The target is dynein light chain from Protostomia.

Target sequence: MNNSVIKNADMSHQMQKHALAVGIDSVRKYELEKDIADQLKKEFDTRYGPTWHCIVGRNFGSSVTHEPDSFIYFYVEKYAVLLYKSG

Starting nanobody, numbered sequentially along its chain: QVQLQESGGGLVQPGGSLRLSCAASGFSLSDYGVSWVRQAPGEGREWVSRIRAKFGLKYYADSVKGRFTIARDNVKNTLYLLMDSLKSDDTAVYYCARPEGYSAPLDELGYWGQGTQVTVSS

This is the structural model for those sequences.
């Protein structure tokens, strides 16, 4: 089953794999998009250092400035996930 | 007061069908992910199916995929489990259950019904 797909990334392959794993787990564990986003942000802050930002939703546009090698936009099921470091 | 009440269990032959109901009160089924969980004699609880509040996304354990269908009627505030092609391995008490709150993990179920017995015998 195809539960996830990366749409755009400026991020190492190892970090992309980790983002997908945490994203899949968080979507399976939490009902609210804010709790899914919070889990992703906290995991990345802890593992890779602050400051990460995460937005989870269905359909949204975004324009962000991010640090090098610290951006991914991906889907888990019907959820779009934007995860990036800035600050 | 949050309450869940299952019904519709019974004795059925292998290959038969059954529809379980779970009447919810004290909350709206449209606001929570809700699950069916079963427990066979002498065994632990086994998650069967879940429907999310958001988008109505439906999830099934591999052991029941293609045979069971979860459904929700928001007007009647009732959860259903349609069980087809029943096997003896499906014999269990079936519970509907809900997480303790909106932010609680969906697999950490805090409110449970009393259960309804399903027996599949030849």

Nothing here was measured at the bench: all structures and effects on binding are a model's predictions.

Should R52N be adopted, the target is predicted to be held about as tightly as by the starting design, our first reference. In the binder's CDR2 loop, R52 hydrogen-bonds to the backbone of target V27, Y30 and E31, and to Y79. Asparagine keeps only the Y79 bond, and binder Y59 lets go of target E77. The contacts do not explain why this costs so little. The reference stays.

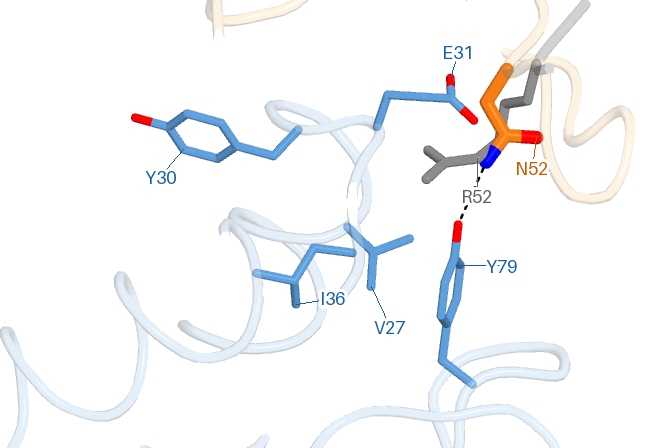
R52N near target V27, Y30, E31 and Y79, with the old side chain gray, the new one orange and target residues blue. These views use one predicted model apiece and draw its polar contacts as dashes; some don't hold up in repeat predictions, and the text doesn't count them.

If G33R and Y102H are engineered in together, the target is expected to find the nanobody a far looser partner. G33 in CDR1 grazes target E31, and Y102 in CDR3 rests against target L32. The variant cannot be placed reliably. Arginine may crowd a space suited to glycine, but the two effects cannot be separated, and neither replacement is kept.

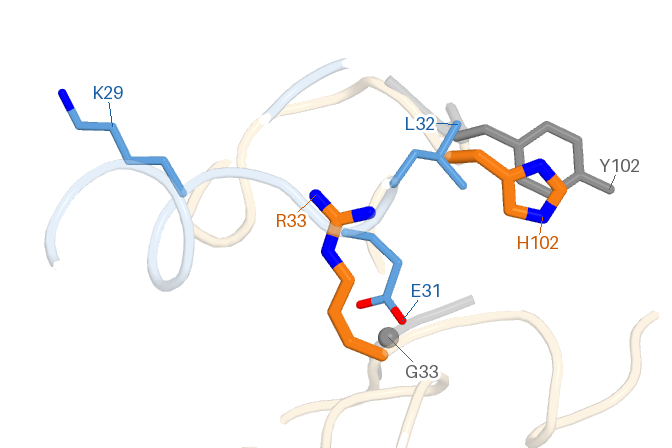
G33R and Y102H with target K29, E31 and L32.

When it comes to S103K, predicted binding gets worse. This CDR3 serine hydrogen-bonds to K34 and D35 on a target helix. No dependable pose emerges for lysine, but a long, positive side chain plausibly sits poorly beside target K34. Serine stays.

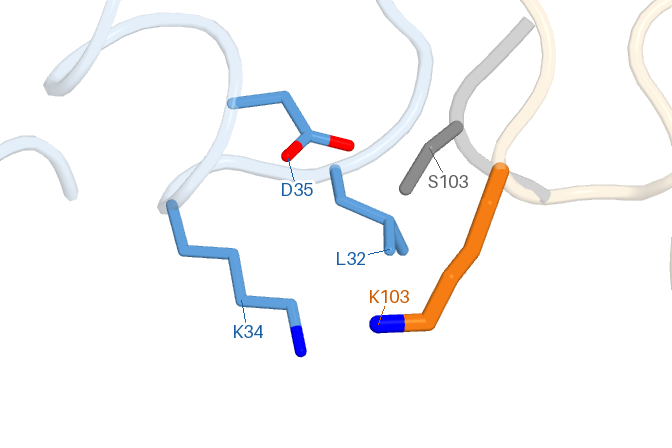
S103K with target L32, K34 and D35.

If K54T is introduced in CDR2, the computed verdict is improvement. Threonine gives up lysine's salt bridge to target E33, keeps the backbone hydrogen bond to E31, adds another bond to E31 and packs against Y79. Binder G33 gains a backbone bond to target E31 and binder R52 meets target V27, although Y59 releases target E77. The shorter side chain may let the loop settle closer. This variant becomes the reference.

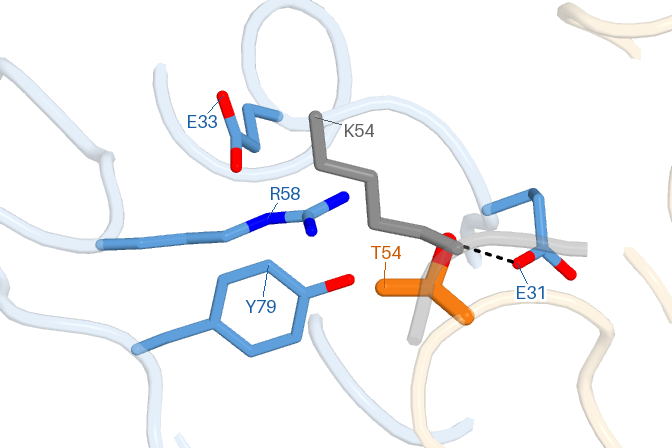
K54T with target E31, E33, R58 and Y79.

For the L57N variant, the predicted strength of binding shrinks. This CDR2 leucine lies against target E77. Asparagine hydrogen-bonds to that glutamate instead, as does binder Y59, while G33 loses its bond to target E31. New polar bonds may not repay the cost of shedding water, and leucine is retained.

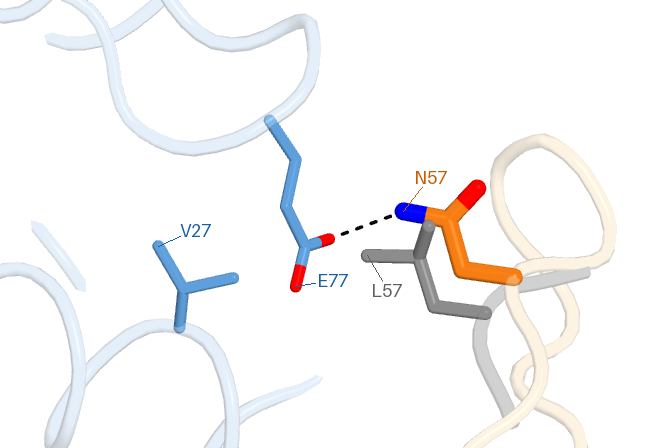
L57N with target V27 and E77.

Should F55P and L57R be adopted together, the modelled hold on the target is far weaker. In CDR2, F55 packs against target R58, K78 and Y79, and L57 against E77. The variant has no convincing pose. Proline removes an aromatic surface and restricts the backbone, but either replacement could be responsible. Both are dropped.

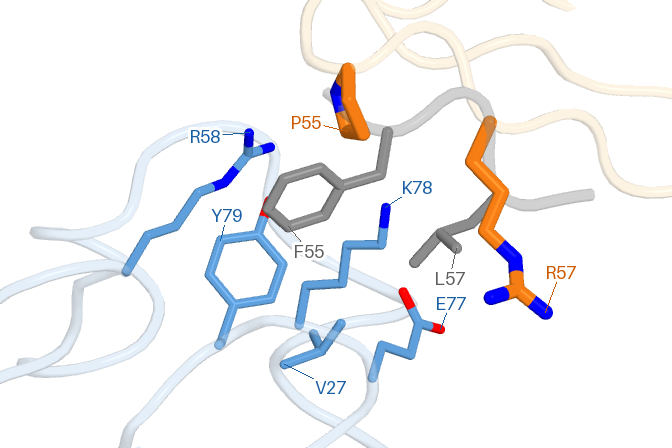
F55P and L57R with target R58, E77, K78 and Y79.

With R50L and T54Q engineered into CDR2, the nanobody is predicted to be a far tighter partner. Position 50 only brushes target R28, before and after. Glutamine 54 keeps the backbone bond to target E31 and the packing against Y79, trading threonine's other E31 bond for one to Y79. Its longer reach may help, as may removing a positive charge near target R28, but neither can be credited alone. Both enter the reference.

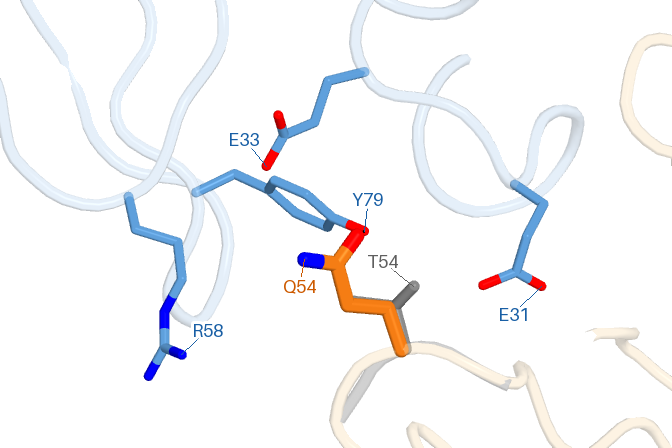
T54Q with target E31, E33, R58 and Y79.

As for R52S, modelled binding gets much worse. In this reference, R52 bonds to the backbone of target V27, Y30 and E31 and to Y79, packs against V27, E31 and Y79, and forms a salt bridge with E31. Serine is probably too short to span this site, and the model finds no trustworthy arrangement. Arginine stays.

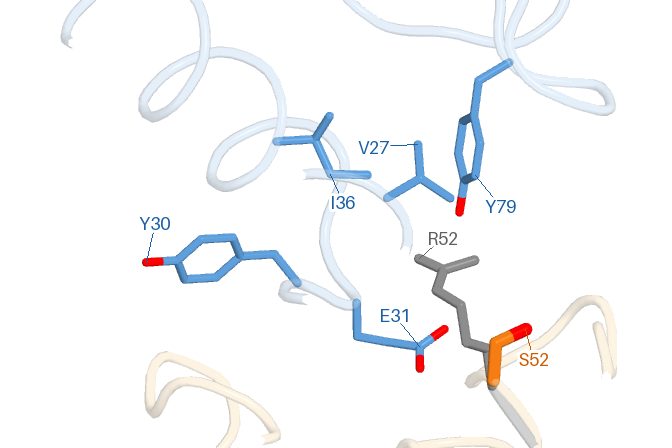
R52S laid onto the earlier design's pose, with target V27, Y30, E31 and Y79.

If L106K is introduced in CDR3, the predicted verdict is severe impairment. Leucine makes a backbone-to-backbone hydrogen bond with target K29 and packs against K29 and Y30. Lysine preserves the K29 contacts, adding bonds to the backbone of target R28 and Y30 and a salt bridge to E31, but loses the Y30 packing. Partly burying a charge may cost more than these bonds return. Leucine is kept.

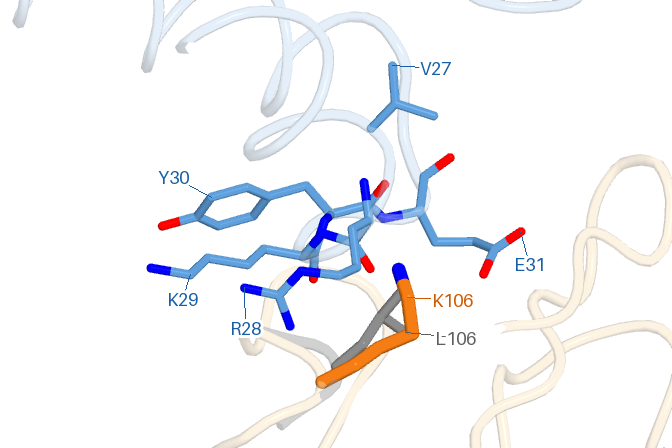
L106K with target R28, K29, Y30 and E31.

For the F55E variant, computed binding weakens. Glutamate forms salt bridges with target R58 and K78, but of phenylalanine's packing only that against K78 survives. Binder R52 also loses its salt bridge to target E31, and Q54 its packing against target Y79. Despite its positive charges, this patch seems to prefer a broad, nonpolar ring. The reference is unchanged.

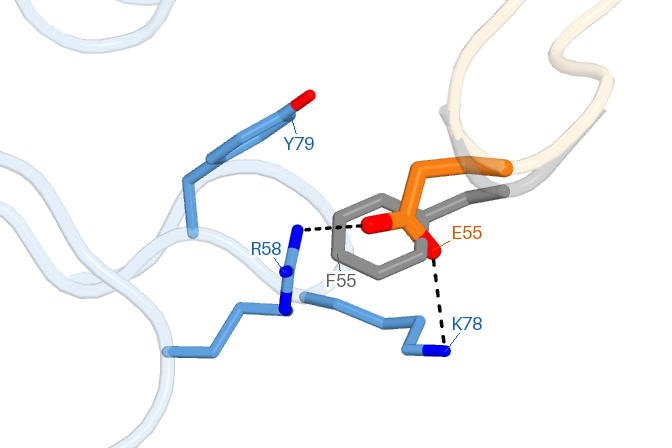
F55E with target R58, K78 and Y79.

Should Y102F be adopted, the target is expected to be held about equally tightly. Both rings lie against target L32, suggesting that the tyrosine hydroxyl contributes little. The replacement is not carried forward.

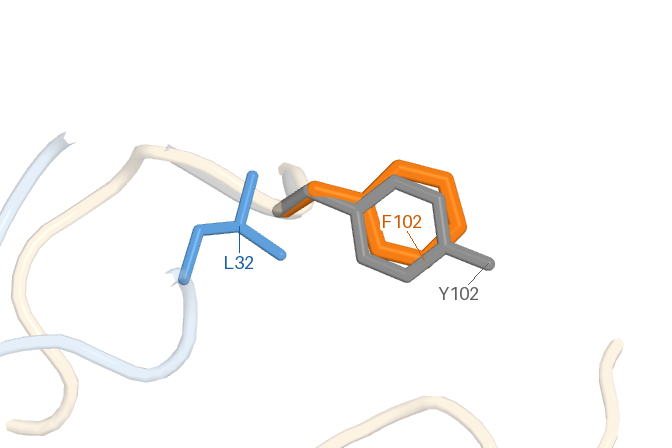
Y102F with target L32.

If A53H and Y102G are built in together, the model describes a far looser partner. In CDR2, histidine retains alanine's backbone bond and packing with target E31. Glycine 102 loses the packing against target L32, merely skimming it, E31 and D35. Binder R52 loses its packing with target V27 and salt bridge to E31, and Q54 its bond to target Y79, though Y59 gains one to target E77. Added bulk at 53, missing bulk at 102, or both may be responsible. Neither is kept.

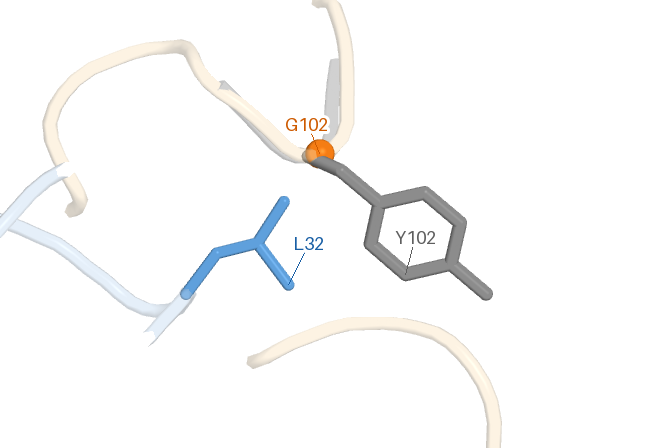
Y102G with target L32.

When it comes to L57R alone, predicted binding gets much worse. Arginine exchanges packing against target E77 for a salt bridge; binder Y59 also engages E77, and L106 meets target E31. However, binder G33 loses its bond to E31, and R52 its packing with target V27 and salt bridge to E31. As with asparagine, a polar link to E77 appears to come at the expense of contacts around E31. Leucine stays.

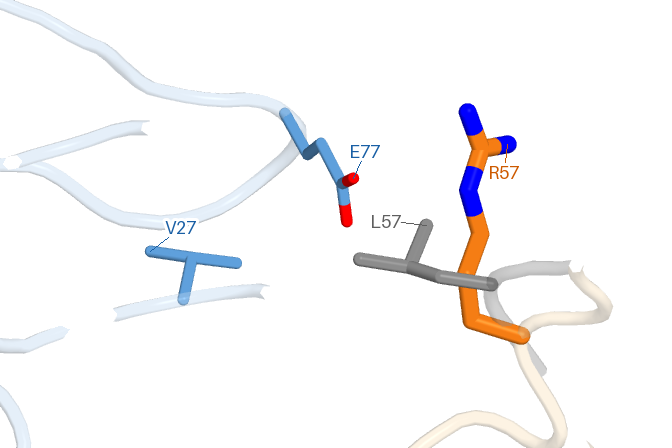
L57R with target V27 and E77.

If Y102R is introduced, the modelled verdict is improvement. Arginine packs against target L32 as tyrosine does, and binder Q54 gains a hydrogen bond to target E33. The positive charge may suit the nearby acidic target residues E31, E33 and D35, although no salt bridge from R102 appears. This variant becomes the reference.

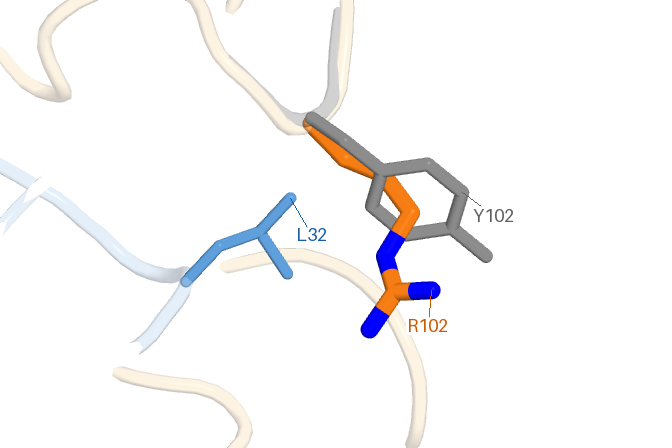
Y102R with target L32.

For the R52G variant, the expected strength of binding shrinks sharply. Glycine removes the side chain that ties together target V27, Y30, E31 and Y79, and no reliable pose remains. This echoes serine. Asparagine may have been tolerated because it still reached Y79, or because it was tried in the starting design. R52 is retained.

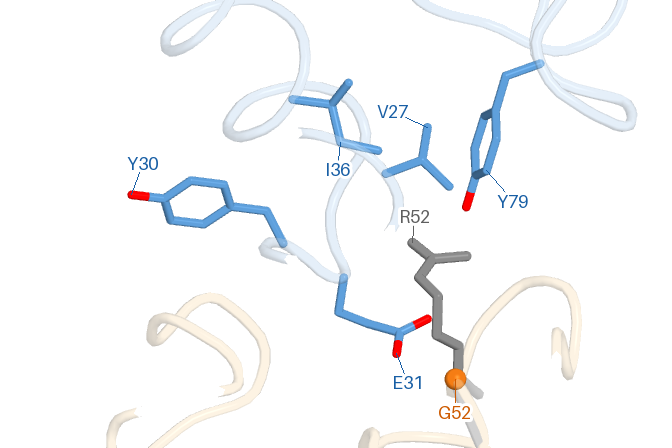
R52G laid onto the earlier design's pose, with target V27, Y30, E31 and Y79.

Should L106M be adopted, the predicted hold on the target stays about the same. Methionine keeps the backbone bond and packing with target K29 and leans on E31 instead of Y30, while binder R52 gains contact with target R28. Another nonpolar side chain of similar size seems to serve equally well. The reference keeps leucine.

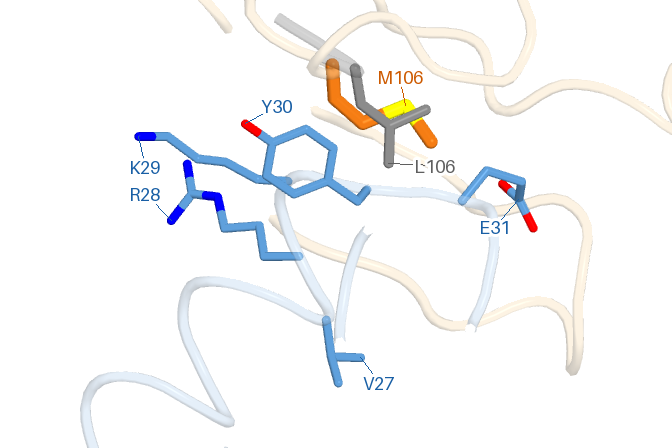
L106M with target R28, K29, Y30 and E31.

The best design overall carries R50L, K54Q and Y102R. Its interface is modelled with confidence, and it is predicted to bind far better than the start.

Final sequence: QVQLQESGGGLVQPGGSLRLSCAASGFSLSDYGVSWVRQAPGEGREWVSLIRAQFGLKYYADSVKGRFTIARDNVKNTLYLLMDSLKSDDTAVYYCARPEGRSAPLDELGYWGQGTQVTVSS

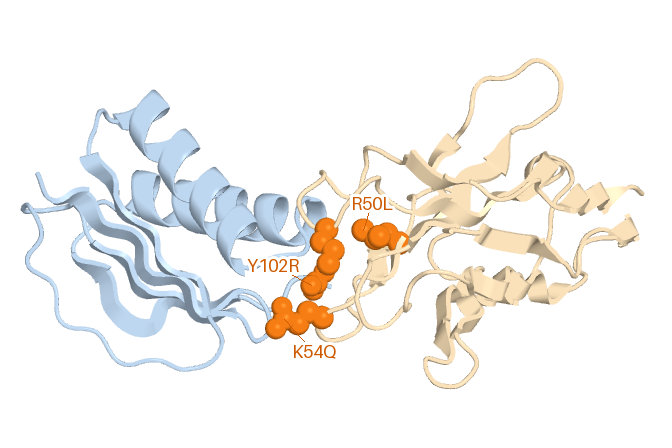
The whole final complex, with the target pale blue, the binder pale orange and the side chains of L50, Q54 and R102 as orange spheres.

The predictions favor a binder that grips the target around E31 and Y79, mainly through CDR2. Arginine at binder position 52 reaches both residues, supported by backbone bonds from G33, A53 and Q54 to target E31. Position 54 does best with a neutral hydrogen-bonding side chain, especially glutamine when paired with leucine at 50. Position 55 favors an aromatic ring against target R58, K78 and Y79, and position 57 favors leucine beside target E77.

In CDR3, the model prefers a side chain at 102 long enough to cover target L32, with arginine the best tried. It favors serine at 103 for target K34 and D35, and leucine or methionine at 106 against target K29. It disfavors serine or glycine at 52, lysine at 103, and the pairs G33R with Y102H, F55P with L57R, and A53H with Y102G. Above all, the predictions caution against trading nonpolar packing at 55, 57 or 106 for polar contacts, even where an opposite charge on the target invites a salt bridge.